# Fitting an antibody to the charged helices of a DUF4287 protein

The site on this DUF4287 domain-containing protein poses a mixed chemical problem. Acidic and basic side chains lie beside hydrophobic ones on its helices, while the connecting loops expose backbone groups. An antibody Fv must replace the water around them with suitable partners. The structures and binding effects described here may be plausible, but all are computed, not measured.

Target sequence: MSASRVMAPEPPADGAKPKGPASYFASIEKTYGRPVQEWLDLAGERLDEHPHMQVVSWLKSEHGMGHGHANAIVAYVRQARA

Starting antibody: VH: EVQLVQSGAEVKKPGESLKISCKGSGYEFGYSNLGWVRQMPGKGLEWMGIIFLLRLDARYSPSFQGQVTISADKSITTAYLQWSSLKASDTAMYYCARLPLLSENHYWGQGTLVTVSS VL: DIVMTQTPLSSPVTLGQPASISCRSSQSLVLLDGDTGLSWLQQRPGQPPRLLIYDVSKRASGVPDRFSGSGAGTDFTLKISRVEAEDVGVYYCMQFGGGRATFGGGTKVEIK

This is the structural model for those sequences.
């Protein structure tokens, strides 16, 4: 059974910095030009059948993400589904 | 094996429309992205734009915005580059490419030569 | 917008001798975790480009060890330790940011 879709957080209204994995999301969008929501969707589908580090490795090799960025995406999905 | 196979060379007149193709195989096409690169005769490489295939979201370099259309058909794993009205200055080699930032998994199509002349 | 400037424009080299190609970016290419998103491409006559070096100094699979990359921040170098006939072509530095690649102007390597 597939887990539910994880939605990207709204930017904090008061300009506060996002905590945890979401603190990387602005730099992810700037670096790759792809919306964070698409990264979360990619990671979510992979996590249905693969463990954390395999999904991180896949994001790095196939999509050219840096390690910190890939780990933040995967961690966010897993935390949201916990 | 990952492959990007482009449609054949084109000889066109100014004002004609054109749609060239790039077929991907050997990887999960719909989860990927695909860019287009122009190389005018004797010149360097120019980035035209990219399509993010999950949601078919195309983005263009400023000098190509409004000049071309990038699209794709996921059911046949094919991306397209399209002109509604060609100009002589569109004469160039056009490549499709997948160029991850921090990975060796780069793939280029063989190129499509487009010649636009009276 | 990042500008990538290559020198020289042309590098005629005696067979078996070294070649050195410089690339300068208008902004730092350093990313999170210290990675640097600088790649080198080779385009042989009549062929599409291919990847030689990524992340400044990592050789792509199948690339001979006579190719090496170095540099940091905004200044990068590609070296060919002993130029062979098959190395004739144009070399480009490249970076990718915001969904857009930016290429250097190219350096033509040829045997003199």
């Amino acid at each position: 059974m597939s887990a539910s879709r994880v939605m990207a957080p709204e930017p904090p209204a008061d300009g506060a910095k996002p905590k945890g994995p979401a603190s990387y999301f602005a730099s992810i969008e700037k670096t790759y030009g792809r919306p964070v929501q698409e990264w979360l969707d990619l990671a979510g589908e992979r996590l249905d059948e693969h463990p954390h580090m395999q999904v991180v490795s896949w994001l790095k090799s196939e999509h050219g993400m840096g390690h910190g960025h890939a780990n933040a995406i995967v961690a966010y999905v897993r935390q949201a589904r916990a | 094996e990952v492959q990007l196979v482009q449609s054949g060379a084109e000889v066109k007149k100014p004002g004609e429309s054109l749609k060239i193709s790039c077929k991907g195989s050997g990887y999960e096409f719909g989860y990927s992205n695909l860019g287009w690169v122009r190389q005018m005769p004797g010149k360097g490489l120019e980035w035209m734009g990219i399509i993010f295939l999950l949601r078919l979201d195309a983005r263009y370099s400023p000098s190509f915005q409004g000049q071309v259309t990038i699209s794709a058909d996921k059911s046949i794993t094919t991306a397209y580059l399209q002109w509604s009205s060609l100009k002589a200055s569109d004469t160039a080699m056009y490549y499709c490419a997948r160029l991850p930032l921090l990975s060796e998994n780069h793939y280029w199509g063989q190129g499509t030569l487009v010649t636009v002349s009276s | 917008d990042i500008v990538m400037t290559q020198t020289p424009l042309s590098s005629p080299v005696t067979l078996g001798q070294p070649a050195s190609i410089s690339c300068r970016s208008s902004q730092s290419l350093v990313l999170l975790d210290g990675d640097t998103g600088l790649s080198w491409l080779q385009q042989r006559p009549g062929q599409p480009p291919r990847l030689l070096i990524y992340d400044v100094s990592k050789r792509a699979s199948g690339v001979p060890d006579r190719f090496s990359g170095s540099g940091a921040g905004t200044d990068f170098t590609l070296k060919i330790s002993r130029v062979e006939a098959e190395d004739v072509g144009v070399y480009y530095c490249m970076q990718f940011g915001g969904g857009r690649a930016t290429f250097g102007g190219g350096t033509k390597v040829e045997i003199k």

Residues are numbered sequentially along each chain, not by an antibody scheme. Each variant is made from the parent, the best design so far, and compared with it.

## 1. Heavy-chain L54F

Heavy-chain Leu54, in CDR-H2, rests against target Glu38. Replacing it with phenylalanine is predicted to be neutral, so the parent stays. The ring lies against target Asp41 and Leu42, and heavy-chain Tyr31 gains contact with target Trp58. One packing arrangement apparently substitutes for another.

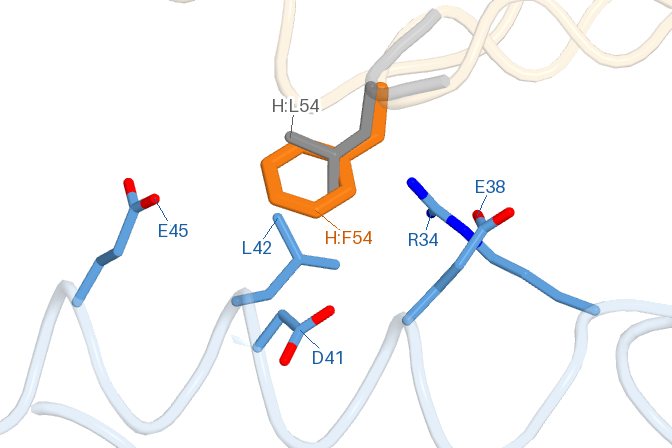
Heavy-chain L54F, with the old side chain gray, the new one orange, and target Arg34, Glu38, Asp41, Leu42 and Glu45 blue. The close-ups each come from a single predicted structure, whose polar contacts are dashed; the description keeps to bonds found in a majority of the models.

## 2. Heavy-chain L101F

In CDR-H3, heavy-chain Leu101 lies against target Tyr32. The phenylalanine variant scores far below the parent and is dropped. No reliable binding arrangement emerges, so contacts cannot explain the loss, though the larger, rigid ring may not fit.

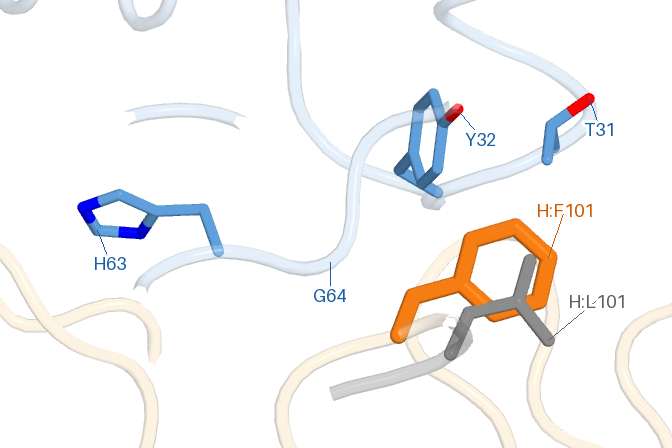
Heavy-chain L101F overlaid on the parent's pose, with target Thr31, Tyr32, His63 and Gly64.

## 3. Heavy-chain Y31V

Heavy-chain Tyr31, in CDR-H1, contacts target Leu42 and Glu45. Valine is superior by the score, and this variant becomes the parent. Val31 meets target Leu42 and Trp58, although light-chain Gly99 loses its backbone hydrogen bond with target Tyr32. A smaller aliphatic group probably fits this hydrophobic patch better than a ring.

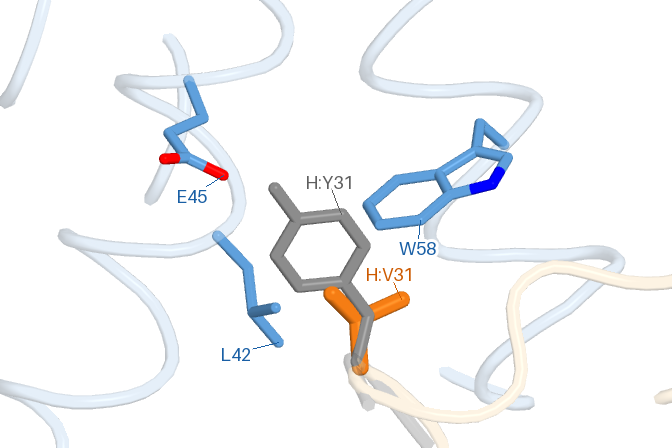
Heavy-chain Y31V beside target Leu42, Glu45 and Trp58.

## 4. Heavy-chain L102F

Heavy-chain Leu102, in CDR-H3, forms a backbone-to-backbone hydrogen bond with target Gly64. Phenylalanine here is predicted to be deleterious and is not kept. It only grazes target Lys60 and Met65, and the antibody shifts. CDR-H1 gains contacts with target Arg46, Trp58 and Glu62, but heavy-chain packing against target Arg34, Glu38 and Leu42 is lost. The ring seems incompatible with the original backbone pairing.

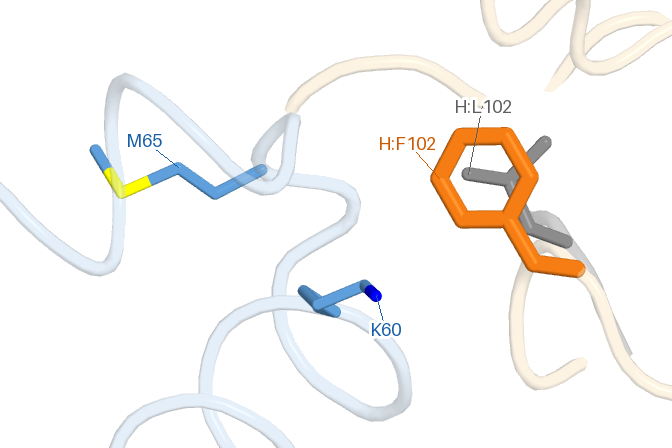
Heavy-chain L102F near target Lys60 and Met65, with the parent overlaid on the new pose.

## 5. Heavy-chain E28W

Heavy-chain Glu28, in CDR-H1, forms a salt bridge with target Arg46. With tryptophan, the design scores below the parent, so glutamate stays. The indole finds no stable partner, suggesting that the ion pair is given up for little in return.

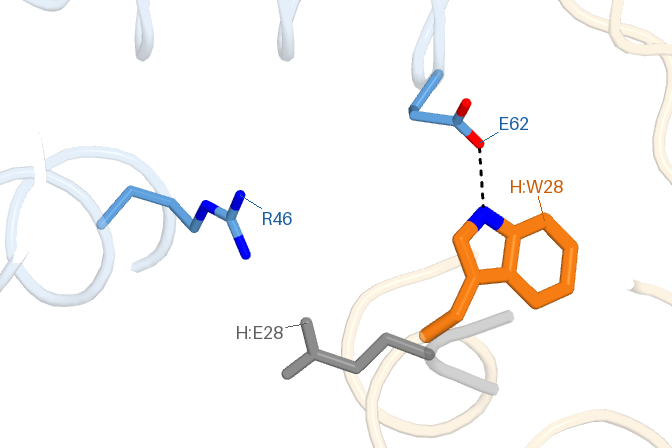
Heavy-chain E28W with target Arg46 and Glu62.

## 6. Heavy-chain E28R

Arginine reverses the charge of heavy-chain Glu28, the partner of target Arg46. This variant is far inferior by the score and is discarded. Arg28 does form a salt bridge, with target Glu45, but that probably cannot offset losing the original pair and placing a positive charge near Arg46.

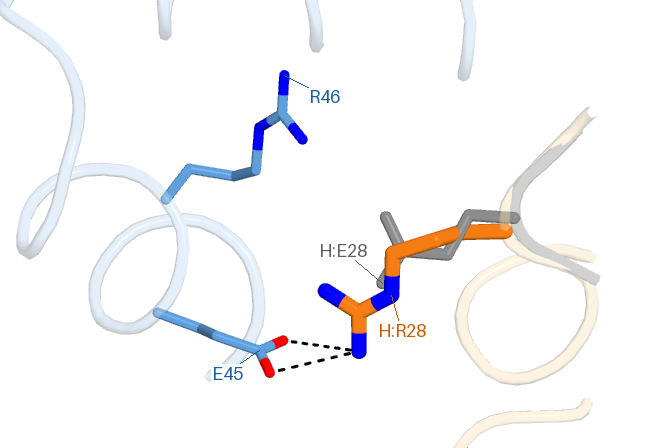
Heavy-chain E28R with target Glu45 and Arg46.

## 7. Light-chain L31H

Light-chain Leu31, in CDR-L1, sits against target Thr31. Histidine scores about level with the parent, which is retained. The imidazole touches the same threonine, so this contact appears to tolerate a more polar side chain.

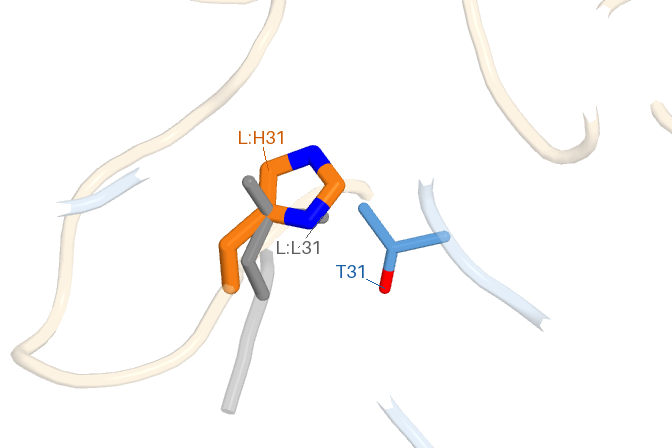
Light-chain L31H beside target Thr31.

## 8. Heavy-chain V31K

Heavy-chain Val31 touches target Leu42 and Trp58. The lysine variant scores above the parent and replaces it. Lys31 keeps the Leu42 contact, adding a salt bridge with target Glu45 and a hydrogen bond from its backbone to target Arg34. Lysine plausibly suits both features of this surface, offering methylene groups to the leucine and a charged tip to the glutamate.

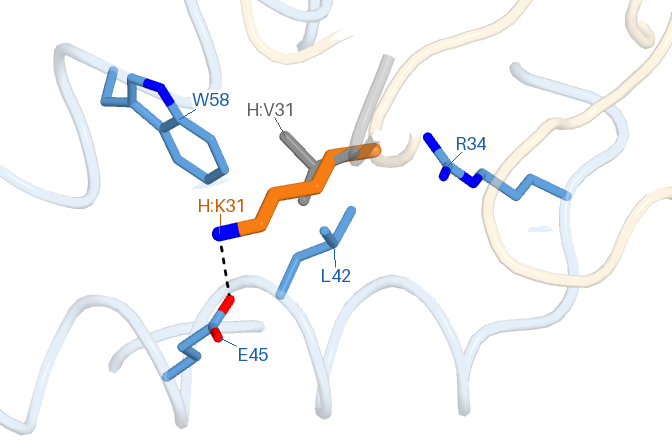
Heavy-chain V31K among target Arg34, Leu42, Glu45 and Trp58.

## 9. Heavy-chain L101N

Asparagine replaces heavy-chain Leu101, the packing partner of target Tyr32. The edit is predicted to be deleterious, and leucine remains. Asn101 merely brushes target Thr31 and Gly64. Since phenylalanine also scores lower, the position likely needs leucine's shape as well as its hydrophobicity.

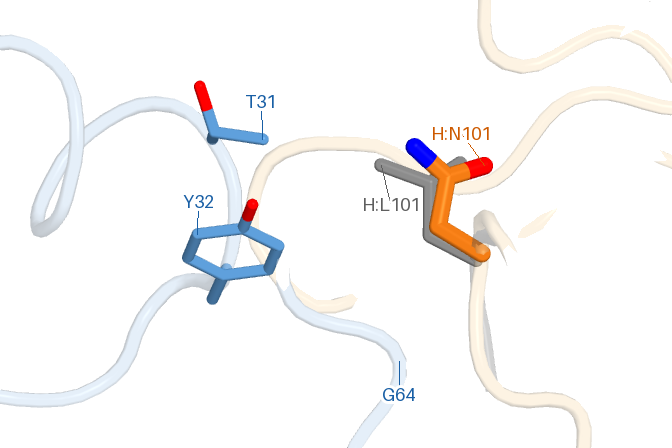
Heavy-chain L101N with target Thr31, Tyr32 and Gly64.

## 10. Heavy-chain K31W

Heavy-chain Lys31 engages target Arg34, Leu42 and Glu45. Tryptophan scores far below the parent and is rejected. It keeps the backbone bond to Arg34 and spreads over target Asp41, Leu42 and Glu45, but the salt bridge is gone. Elsewhere, heavy-chain Leu54 loses target Leu42, while light-chain Leu31 and Gly98 lose target Thr31 and Lys30, respectively. The bulky ring may cover acidic groups without balancing their charge and unsettle the wider interface.

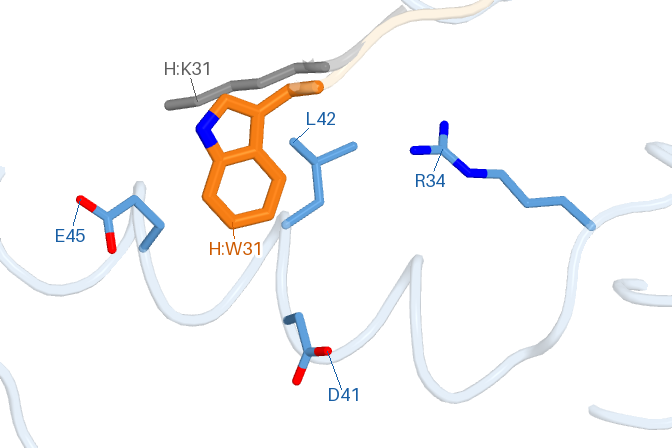
Heavy-chain K31W among target Arg34, Asp41, Leu42 and Glu45.

## 11. Heavy-chain R98K

Heavy-chain Arg98, in CDR-H3, donates a hydrogen bond to the backbone of target Glu62. Lysine leaves the score essentially unchanged, and arginine stays. Lys98 pairs with the Glu62 carboxylate instead, and light-chain Gly99 regains its backbone bond with target Tyr32. Gains and losses seem to balance.

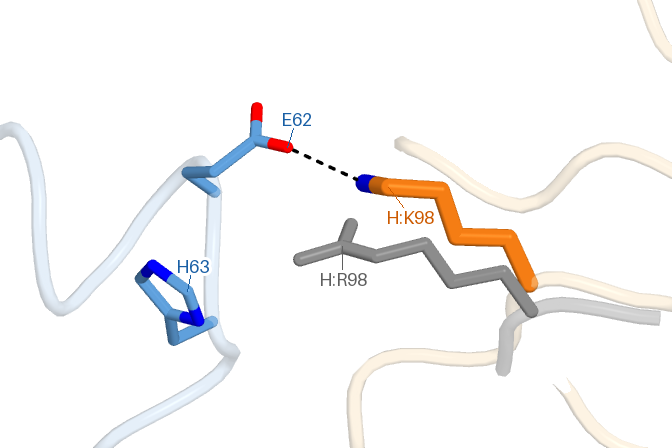
Heavy-chain R98K near target Glu62 and His63.

## 12. Light-chain L32G

Light-chain Leu32, in CDR-L1, leans on target Tyr24. Removing its side chain is predicted to be neutral, and the parent stands. Gly32 makes only glancing contacts, while neighboring light-chain Asp33 settles against target Gly66 and His69, which may compensate.

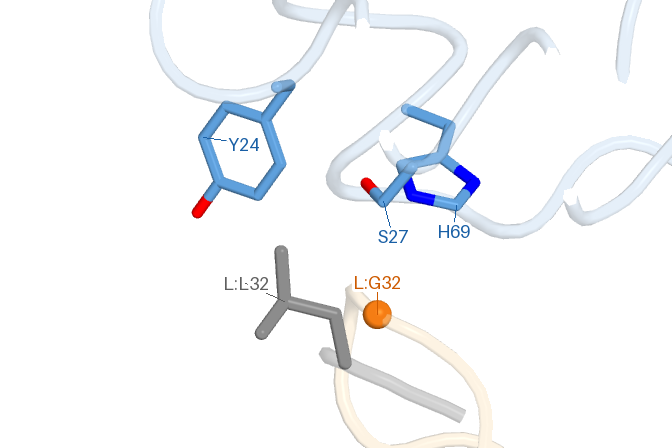
Light-chain L32G with target Tyr24, Ser27 and His69.

## 13. Heavy-chain E28V

Valine removes the carboxylate with which heavy-chain Glu28 engages target Arg46. By the score, the result is far inferior, and it is set aside. Val28 has no persistent target contact. Aromatic, basic and small aliphatic replacements all score lower, which points to the negative charge as the important feature.

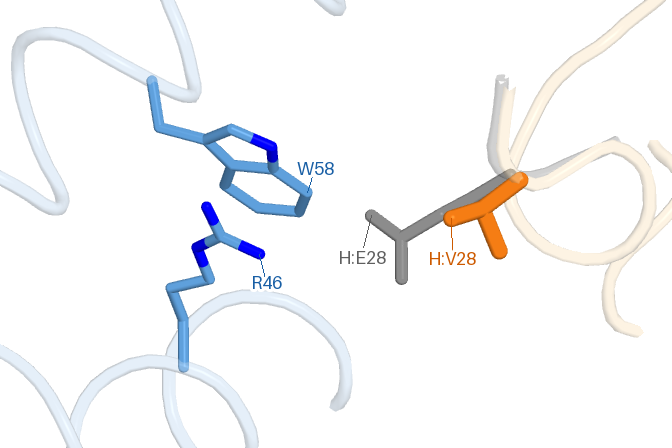
Heavy-chain E28V with target Arg46 and Trp58.

## 14. Heavy-chain L102D

Aspartate replaces heavy-chain Leu102, whose backbone pairs with target Gly64. The edit is predicted to be strongly deleterious and is not carried forward. The complex cannot be placed with confidence, leaving the cause uncertain. Together with L102F, this suggests that a side chain can matter even where the main contact is through backbone.

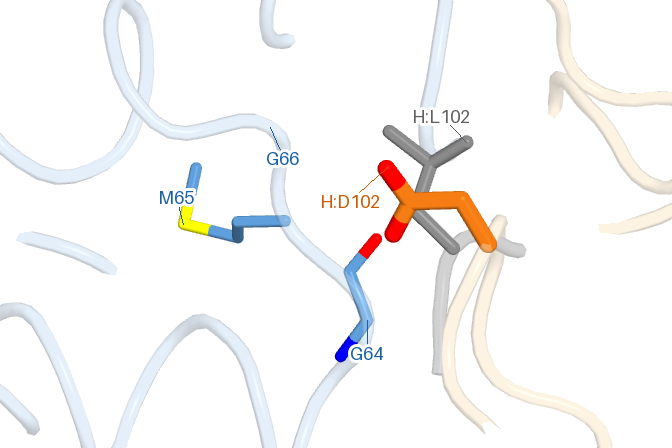
Heavy-chain L102D overlaid on the parent's pose, with target Gly64, Met65 and Gly66.

## 15. Heavy-chain P100L

Heavy-chain Pro100, in CDR-H3, only skims target Glu62, His63 and Gly64. With leucine, the variant scores above the parent and takes its place. Leu100 fits against these same residues, although the hydrogen bonds from heavy-chain Lys31 to target Arg34 and from light-chain Gly98 to target Lys30 disappear. The longer side chain probably fills space that proline leaves open.

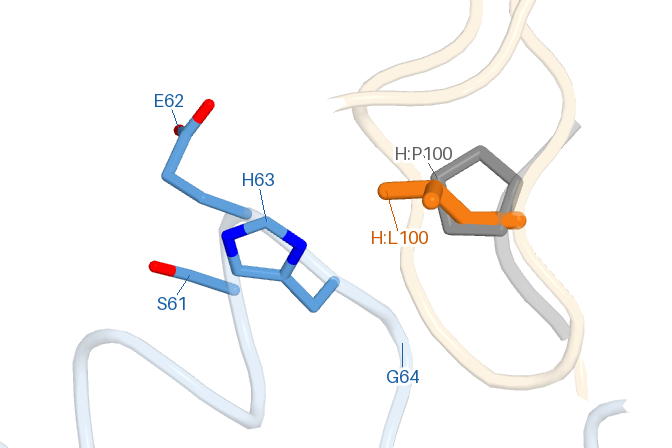
Heavy-chain P100L beside target Ser61, Glu62, His63 and Gly64.

## The resulting design and what the target favors

The best design carries heavy-chain Y31K + P100L. It scores far above the start, and its interface is predicted with confidence.

Final antibody: VH: EVQLVQSGAEVKKPGESLKISCKGSGYEFGKSNLGWVRQMPGKGLEWMGIIFLLRLDARYSPSFQGQVTISADKSITTAYLQWSSLKASDTAMYYCARLLLLSENHYWGQGTLVTVSS VL: DIVMTQTPLSSPVTLGQPASISCRSSQSLVLLDGDTGLSWLQQRPGQPPRLLIYDVSKRASGVPDRFSGSGAGTDFTLKISRVEAEDVGVYYCMQFGGGRATFGGGTKVEIK

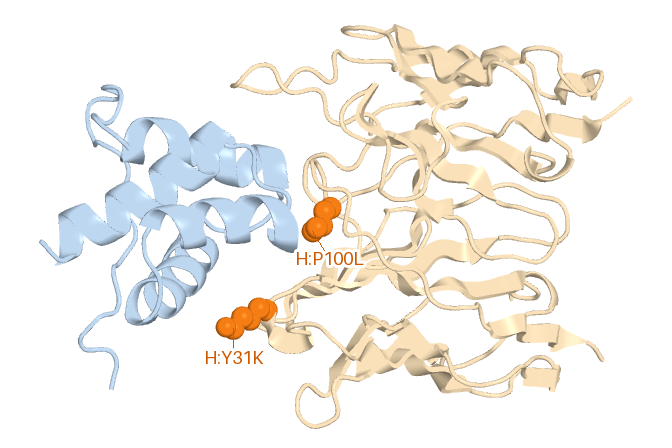
The final complex, with the target pale blue, the antibody pale orange, and the side chains of heavy-chain Y31K + P100L as orange spheres.

The predictions favor an interface carried mainly by the heavy chain. In CDR-H1, they favor an acid at position 28 for target Arg46, and lysine at 31 to span target Leu42 and Glu45. In CDR-H3, they favor leucines: 100 against target Glu62 to Gly64, 101 against target Tyr32, and 102 pairing its backbone with target Gly64. Heavy-chain positions 54 and 98 and light-chain positions 31 and 32 each tolerate the one replacement tried.

For predicted binding, the heavy-chain changes to avoid are removing the negative charge at 28, placing aromatic rings at 31, 101 or 102, and substituting short polar side chains at 101 or 102.